# Changes at an antibody interface with an arabinanase C-terminal domain protein

The target is an extracellular endo-alpha-(1->5)-L-arabinanase C-terminal domain-containing protein from unclassified Gemmatimonadota, possibly a single domain of it. The site spans strands and loops, where arginines and a lysine lie among smaller polar and nonpolar residues.

Target sequence: MRPLLLSTIVLATAYAGAASAQNIKRSDLAGTWEVKTDSGVASVIRVSANGKRWTLAFAGRKPIALRVVASGGDSIVLQAGRFPSVLRPGQTVTRLREVGHFTGDAVTGTYEAHYAKGGVLNGTFSGTRKTK

The starting binder is an antibody Fv: VH: DVQLQESGPSLVKPSQTLSLTCSVTGDTKSINDWSWIRKFPGNRLEYMGYVLGPDFSEYNPSLKSRISITRDTSKNQYYLDLNSVTTEDTATYYCANGDLAYWGQGTLVTVSA VL: DIVLTQSPATLSVTPGNSVSLSCRASQSVGSDLHWYQQKSHESPRLLIKAASTRASGIPSRFSGSGSGTDFTLSINSVETEDFGMYFCQQDYTPLETFGGGTKLEIK

Co-folded model of the target and the binder:
């Protein structure tokens, strides 16, 4: 009951405020971001100084490229290619799509993980910038 | 206020590995990616690749398995290794930061028997 | 790969006159097109970033314009120190590519 109401209010307020305020400058996102999903999967996103090169690394794994697909308002759309699933061991994610909403040193967003066996896992993530 | 300096051999024999070092001084706190570029005779520039953070690199497909760009974070140095060189690898080699705002002075490497 | 085509290959100009250098991309790069100057025996120097923004310390006689696939570097009242090579470069997607260059020379 309470989590559902809080999630709805926060999402609507954050989206409306961020979308109406400003366009994101990708260079302002430079640094190292510690991110966790709604299922508890932790990862590190690293952003280059000009904001054009992005990587994603799960704990104990080598980083993979994140490609910026689109940006506007407070939002960055990112995509990663094939990697072994963290949540479903033995399965392969063929495409990960993320939409991140950035405010200062905070990020919140959603993801879609598309699997080689078929099916799509949707979820949320949040994180903070630890170093610029 | 960031300075980059290339160092390494100026002459390399065909089939050997060309190894260069870029040493960085100054305020690098806001810089987390580093690039190698070369200029061939005839004024053609080629972007060779980069390293982002401690261990992520991407390379020009034309250099494929011959190239390695790595970093030693404890020494403020990053490295270029180019394997199996030929005379066509004769060029001036530059290191630069990721957005190519800061460049080293360049070092001419000649590949000759 | 994004190919950048610069024209003309050589541009002869008398100091005091104005010139425009062209860079055309094989696909849209948005505004992620940058201009560099390289004089003999020097490293490339960033002139214009993001199509139209002068880098720090660059004289106001240099300006850039364009977006998408068609870009122009303009030099008003060319000075003798401006002669040399000019390159465009894109970083819209990795890996970055350079144009073939335009040589600006004294007429």
């Amino acid at each position: 009951m309470r989590p559902l109401l809080l999630s709805t209010i926060v999402l609507a307020t954050a989206y409306a405020g961020a979308a109406s305020a400003q366009n994101i400058k990708r260079s302002d996102l430079a640094g190292t971001w510690e991110v966790k999903t709604d299922s508890g999967v932790a990862s590190v996103i690293r952003v280059s100084a000009n904001g054009k090169r992005w990587t994603l690394a799960f704990a104990g794994r080598k980083p993979i490229a994140l490609r910026v697909v689109a940006s506007g308002g407070d939002s960055i759309v990112l995509q990663a290619g094939r990697f072994p699933s963290v949540l479903r061991p033995g399965q392969t994610v063929t495409r990960l799509r993320e939409v991140g909403h950035f405010t200062g040193d905070a990020v919140t967003g959603t993801y879609e993980a598309h699997y080689a066996k078929g099916g799509v896992l949707n979820g949320t993530f949040s994180g903070t910038r630890k170093t610029k | 206020d960031v300075q980059l300096q290339e160092s390494g051999p100026s002459l390399v024999k065909p089939s050997q590995t060309l190894s260069l070092t870029c040493s960085v001084t100054g305020d690098t706190k806001s810089i987390n990616d580093w690039s190698w570029i070369r200029k061939f005779p005839g004024n053609r520039l080629e972007y060779m690749g980069y390293v982002l953070g401690p261990d992520f690199s991407e390379y020009n497909p034309s250099l494929k398995s011959r190239i390695s760009i790595t970093r030693d974070t404890s020494k403020n140095q990053y490295y270029l290794d180019l394997n199996s060189v030929t005379t066509e690898d004769t060029a001036t080699y530059y290191c630069a930061n990721g957005d190519l705002a800061y460049w080293g002075q360049g070092t001419l490497v000649t590949v000759s028997a | 790969d994004i190919v950048l085509t610069q024209s003309p290959a050589t541009l002869s100009v008398t100091p005091g006159n104005s010139v425009s250098l062209s860079c055309r991309a094989s696909q849209s790069v948005g505004s992620d097109l940058h201009w560099y100057q390289q004089k003999s025996h020097e490293s490339p120097r960033l002139l214009i970033k993001a199509a139209s923004t002068r880098a720090s310390g660059i004289p106001s006689r240099f300006s850039g314009s364009g977006s998408g696939t068609d870009f122009t570097l303009s030099i008003n009242s060319v000075e003798t120190e401006d002669f040399g090579m000019y390159f465009c470069q894109q970083d819209y997607t990795p890996l970055e590519t350079f144009g073939g260059g335009t040589k600006l020379e004294i007429k």

Numbering is sequential along each chain. Binder residues are marked VH or VL, and unmarked residues belong to the target. All structures and binding outcomes here come from computational prediction, not measurement.

## VL loops and the contacts with K52, R53 and R67

Step 1 changes D to W at VL position 32, in CDR-L1, where the aspartate forms a salt bridge with K52. The variant's predicted grip on the target loosens sharply. No reliable pose emerges, plausibly because a bulky neutral ring cannot replace the charge pair. The starting design remains the current lead.

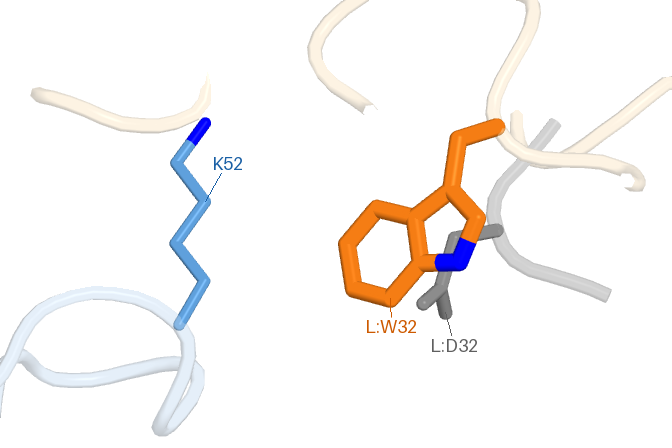
D to W at VL position 32 is shown beside K52, with the old side chain gray, the new one orange and the target blue. Throughout, dashed lines are the polar contacts of just the one model drawn; only those that persist from model to model count as bonds in the text.

Step 2 combines D to N at VH position 33 (CDR-H1) with E to D at VH position 58 (CDR-H2). VH D33 rests against S48 and pairs with R53, while VH E58 pairs with R67. The computed effect on binding is strongly unfavorable, and the placement becomes uncertain. Removing one charge and shortening the reach of another may weaken both salt bridges, though the effects cannot be separated.

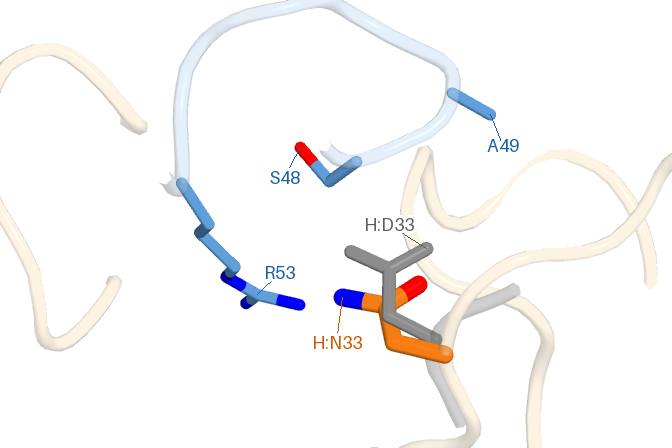
D to N at VH position 33 is overlaid on the earlier pose, near S48, A49 and R53.

Step 3 alters CDR-L3, with D to Y at VL position 91 and P to N at VL position 94. VL D91 hydrogen-bonds to N50 and lies against K52 in a salt bridge; VL P94 grazes R67. The modelled grip is far looser than before, with no dependable pose. Tyrosine may crowd K52, or losing proline may relax the loop.

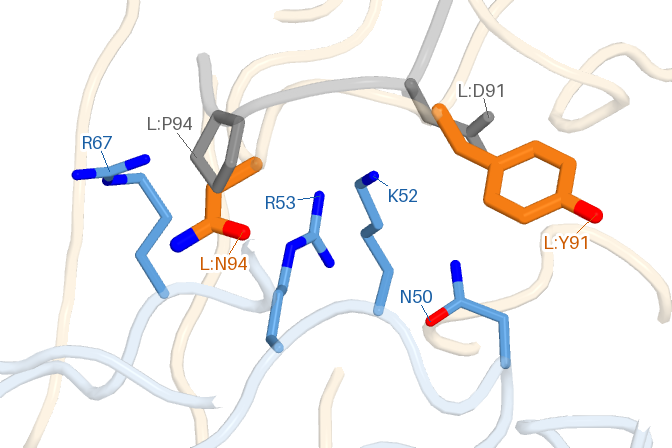
D to Y at VL position 91 and P to N at VL position 94 appear with N50, K52, R53 and R67.

Step 4 changes only D to Q at VL position 91, the partner of N50 and K52. The predicted grip loosens greatly. The binder shifts, and glutamine merely brushes both residues, suggesting that a longer, neutral side chain fits poorly. The starting design is still the current lead.

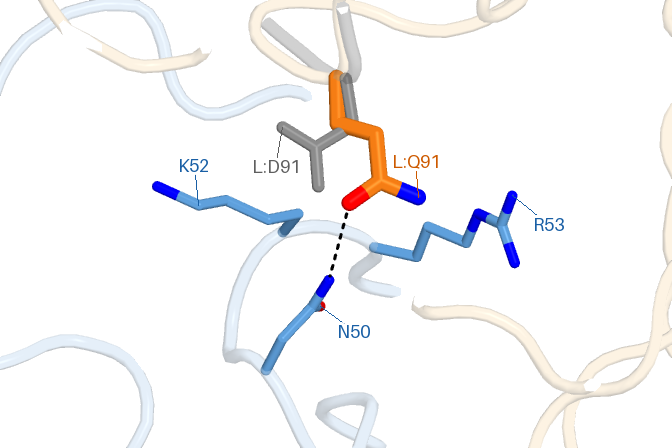
D to Q at VL position 91 is shown with N50, K52 and R53.

## CDR-H2 and the strand surface

Step 5 changes L to F at VH position 52, where leucine lies against R46, S48 and R53. The expected effect on binding is favorable, and the variant becomes the current lead. Phenylalanine keeps those neighbors and adds V47 and T55, probably because its flat ring covers the strand surface more fully. Elsewhere, VH D33 trades packing against S48 for packing against R53, and VL P94 settles onto R67.

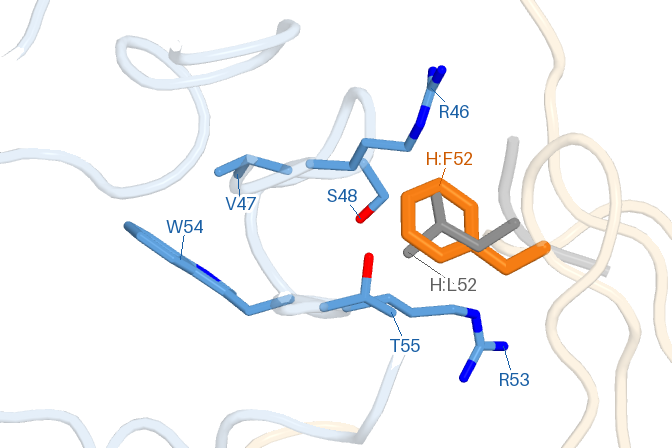
L to F at VH position 52 appears with R46, V47, S48, R53, W54 and T55.

Step 6 pairs Y to W at VH position 50 with P to Q at VH position 54. The tyrosine leans on R53 and the proline on R46. The computed grip is much looser than the current lead's, and no trustworthy pose is found. The larger ring may crowd R53, or glutamine may alter the loop's turn. Neither change is kept.

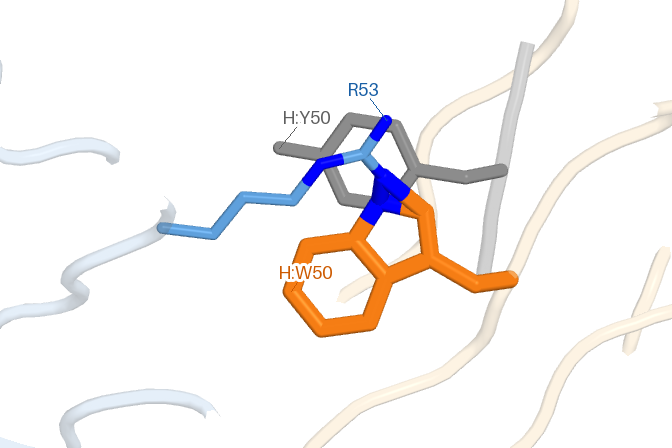
Y to W at VH position 50 is shown beside R53.

Step 7 combines F to W at VH position 52 with F to G at VH position 56. VH F52 covers the patch around S48 and R53, and VH F56 contacts T55, P63, I64 and A65. The predicted grip loosens drastically, leaving the placement unresolved. Glycine presumably gives up a broad nonpolar contact, although tryptophan may share the responsibility.

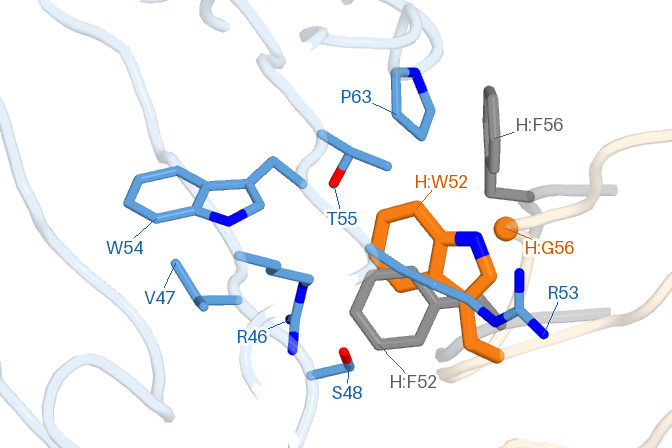
F to W at VH position 52 and F to G at VH position 56 are overlaid on the earlier pose, near R46, S48, R53, T55 and P63.

## CDR-L3 at K52

Step 8 changes D to N at VL position 91, which in the current lead lies against K52 and forms a salt bridge with it. The modelled effect on binding is essentially null, and aspartate is retained. Asparagine loses the salt bridge but keeps the packing. Set beside the glutamine result, obtained on an earlier design, this suggests that compact shape matters more here than charge.

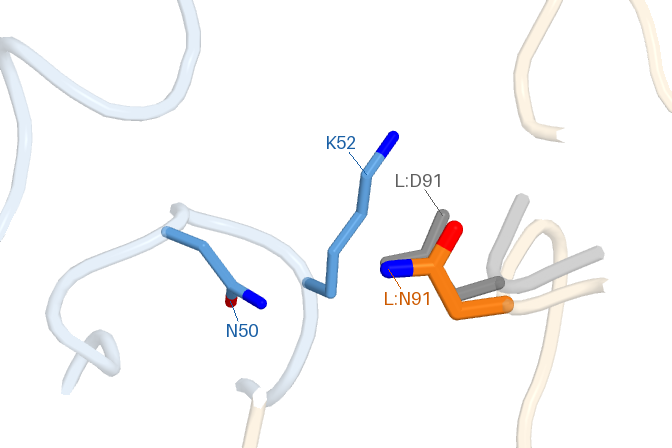
D to N at VL position 91 appears with N50 and K52.

## CDR-H1, CDR-H2 and the R67 edge

Step 9 changes F to M at VH position 52, whose ring touches R46, V47, S48, R53 and T55. The expected grip is looser than before, so phenylalanine stays. Methionine misses T55, as leucine does, and a flexible chain probably covers this patch less well than a ring.

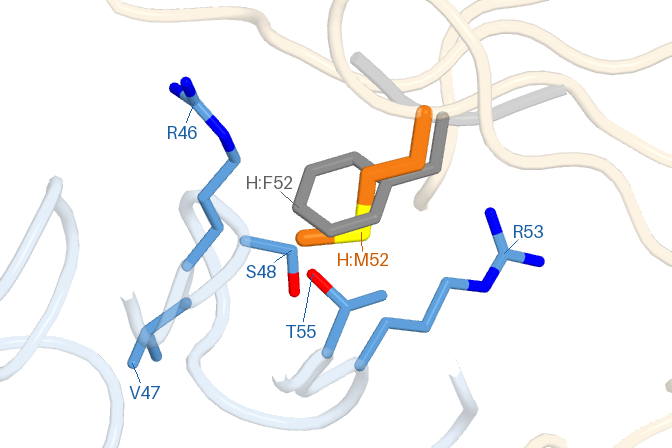
F to M at VH position 52 is shown with R46, V47, S48, R53 and T55.

Step 10 changes N to D at VH position 32, in CDR-H1. The asparagine engages V47, S48 and A49 in the starting design but has no stable contact in the current lead. The predicted grip tightens, and the change is carried forward. Aspartate sits against S48 and hydrogen-bonds to the A49 backbone. Its carboxylate is likely a better acceptor, and may also suit this basic site.

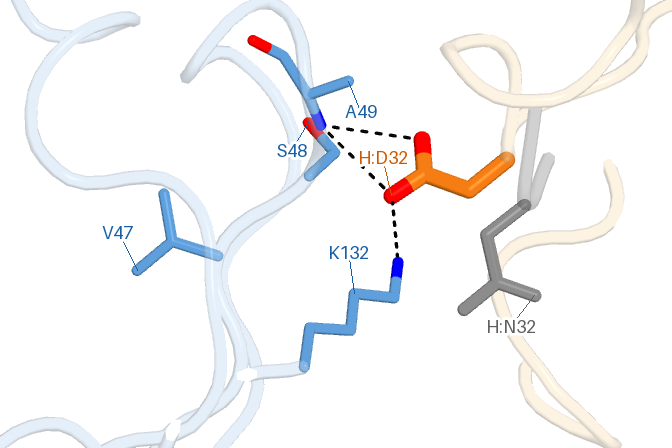
N to D at VH position 32 appears with V47, S48, A49 and K132.

Step 11 changes F to Y at VH position 56, which rests on T55, P63, I64 and A65. The computed effect on binding is unfavorable, and the change is dropped. Tyrosine touches the same residues, so the contacts do not explain the loss. One possibility is the cost of placing a hydroxyl by a largely nonpolar patch.

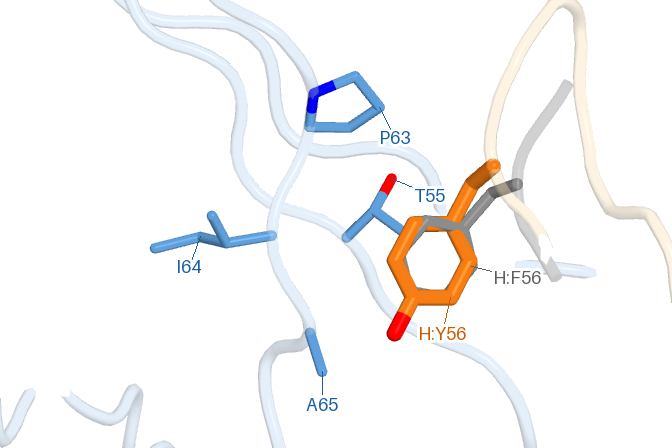
F to Y at VH position 56 is shown with T55, P63, I64 and A65.

Step 12 combines G to D at VH position 53 (CDR-H2) with P to T at VL position 94 (CDR-L3). The glycine only skims R46, while the proline lies against R67. The modelled grip is tighter than before, and both changes enter the current lead.

VH D53 makes a backbone hydrogen bond with R46, whereas VL T94 hardly reaches R67. K52 gains a backbone hydrogen bond with VH G98 and a salt bridge with VL E96, and VH F52 loses V47. The benefit may come from this wider adjustment, but neither change can be credited alone.

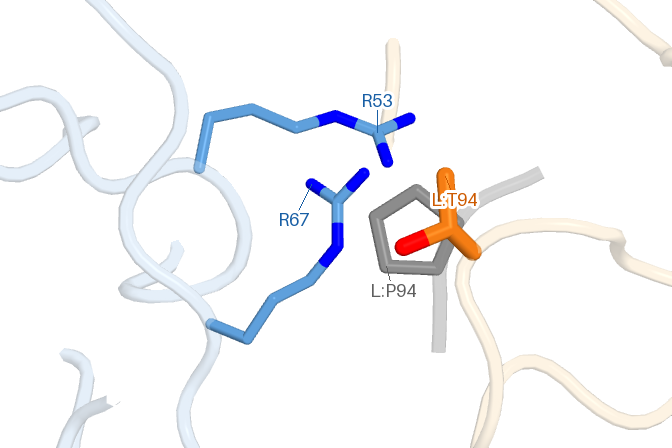
P to T at VL position 94 appears with R53 and R67.

Step 13 changes F to W at VH position 52 on its own; the phenylalanine now contacts R46, S48, R53 and T55. The predicted grip loosens, and the current lead stands. Yet tryptophan adds V47 and W54, VL D91 and VL Y92 gain backbone hydrogen bonds with R26, and VL Y92 meets A70. These gains do not account for the outcome, though they hint that the larger ring nudges the Fv into a less suitable position.

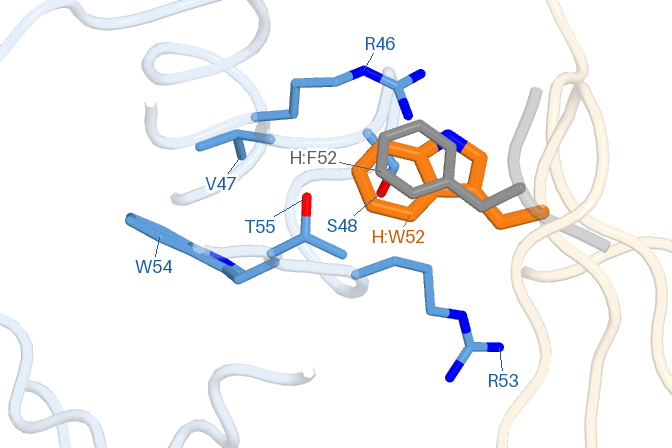
F to W at VH position 52 is shown with R46, V47, S48, R53, W54 and T55.

## CDR-H3, CDR-H1 and the N50 loop

Step 14 changes D to E at VH position 99, in CDR-H3, where aspartate touches N50 and hydrogen-bonds to it. The expected effect on binding is about null, and aspartate stays. Glutamate keeps the packing without the hydrogen bond, suggesting that this bond contributes little.

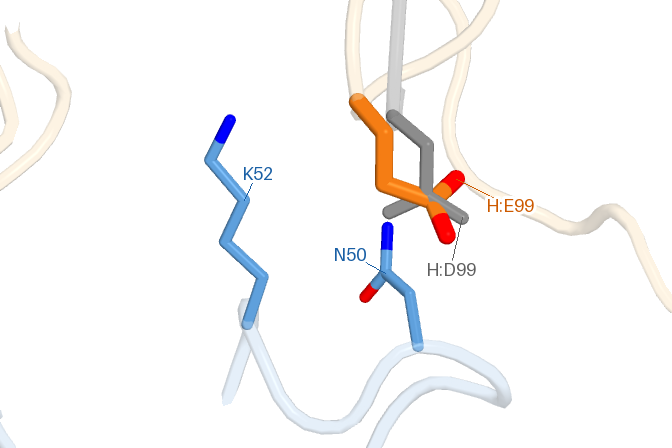
D to E at VH position 99 appears with N50 and K52.

Step 15 pairs D to Y at VH position 32 with D to H at VH position 99. VH D32 contacts S48 and A49 and bonds to the A49 backbone, while VH D99 engages N50. The computed grip is far looser than before, with no credible pose, and neither change is kept. Replacing both small acids with rings may crowd the target loop and reduce charge attraction.

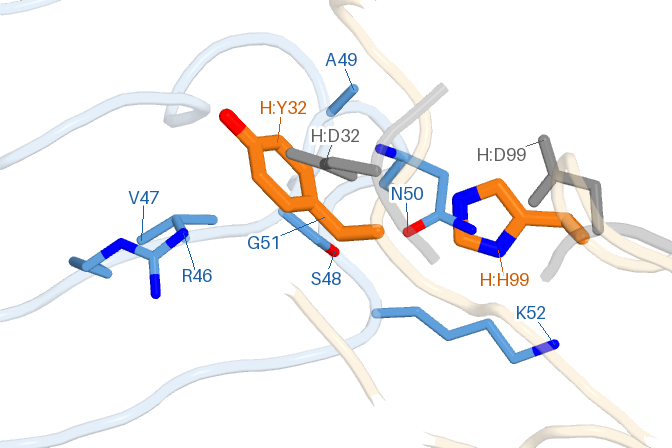
D to Y at VH position 32 and D to H at VH position 99 are overlaid on the earlier pose, along the target stretch from R46 to K52.

## The assembled interface

The best design overall comes from step 12 and is predicted to bind far better than the start. It carries VH D32, VH F52, VH D53 and VL T94.

Final sequence: VH: DVQLQESGPSLVKPSQTLSLTCSVTGDTKSIDDWSWIRKFPGNRLEYMGYVFDPDFSEYNPSLKSRISITRDTSKNQYYLDLNSVTTEDTATYYCANGDLAYWGQGTLVTVSA VL: DIVLTQSPATLSVTPGNSVSLSCRASQSVGSDLHWYQQKSHESPRLLIKAASTRASGIPSRFSGSGSGTDFTLSINSVETEDFGMYFCQQDYTTLETFGGGTKLEIK

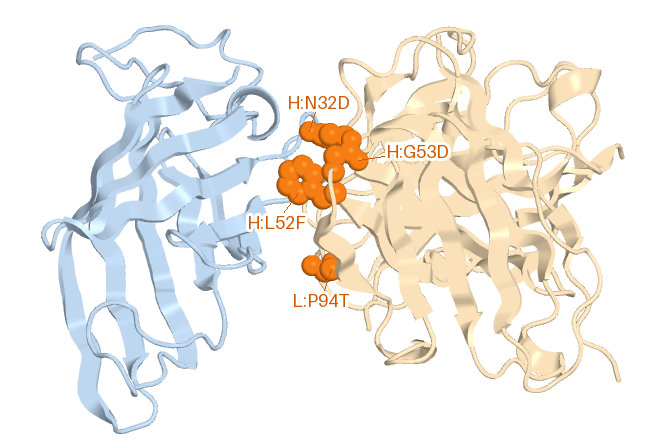
The final complex shows the target in pale blue, the binder in pale orange and the side chains that differ from the start as orange spheres.

The predictions favor a binder that meets this basic site with acidic side chains around closely fitted aromatic rings. VH D33 and VL E96 pair with R53, supported by VH Y47 and VH Y50. VH E58 pairs with R67, and VL D91 and VL E96 with K52. Aspartate is favored at VH position 32, against the A49 backbone, while VH D53 and VL T94 are supported only as a pair.

Phenylalanine is preferred over leucine, methionine and tryptophan at VH position 52, and over tyrosine at VH position 56. VL position 91 appears to need a compact side chain, aspartate or asparagine, whereas VH position 99 accepts either acid. The predictions disfavor replacing interface acids with bulky rings, lengthening VL position 91, and enlarging a ring that already fits, even when doing so adds contacts.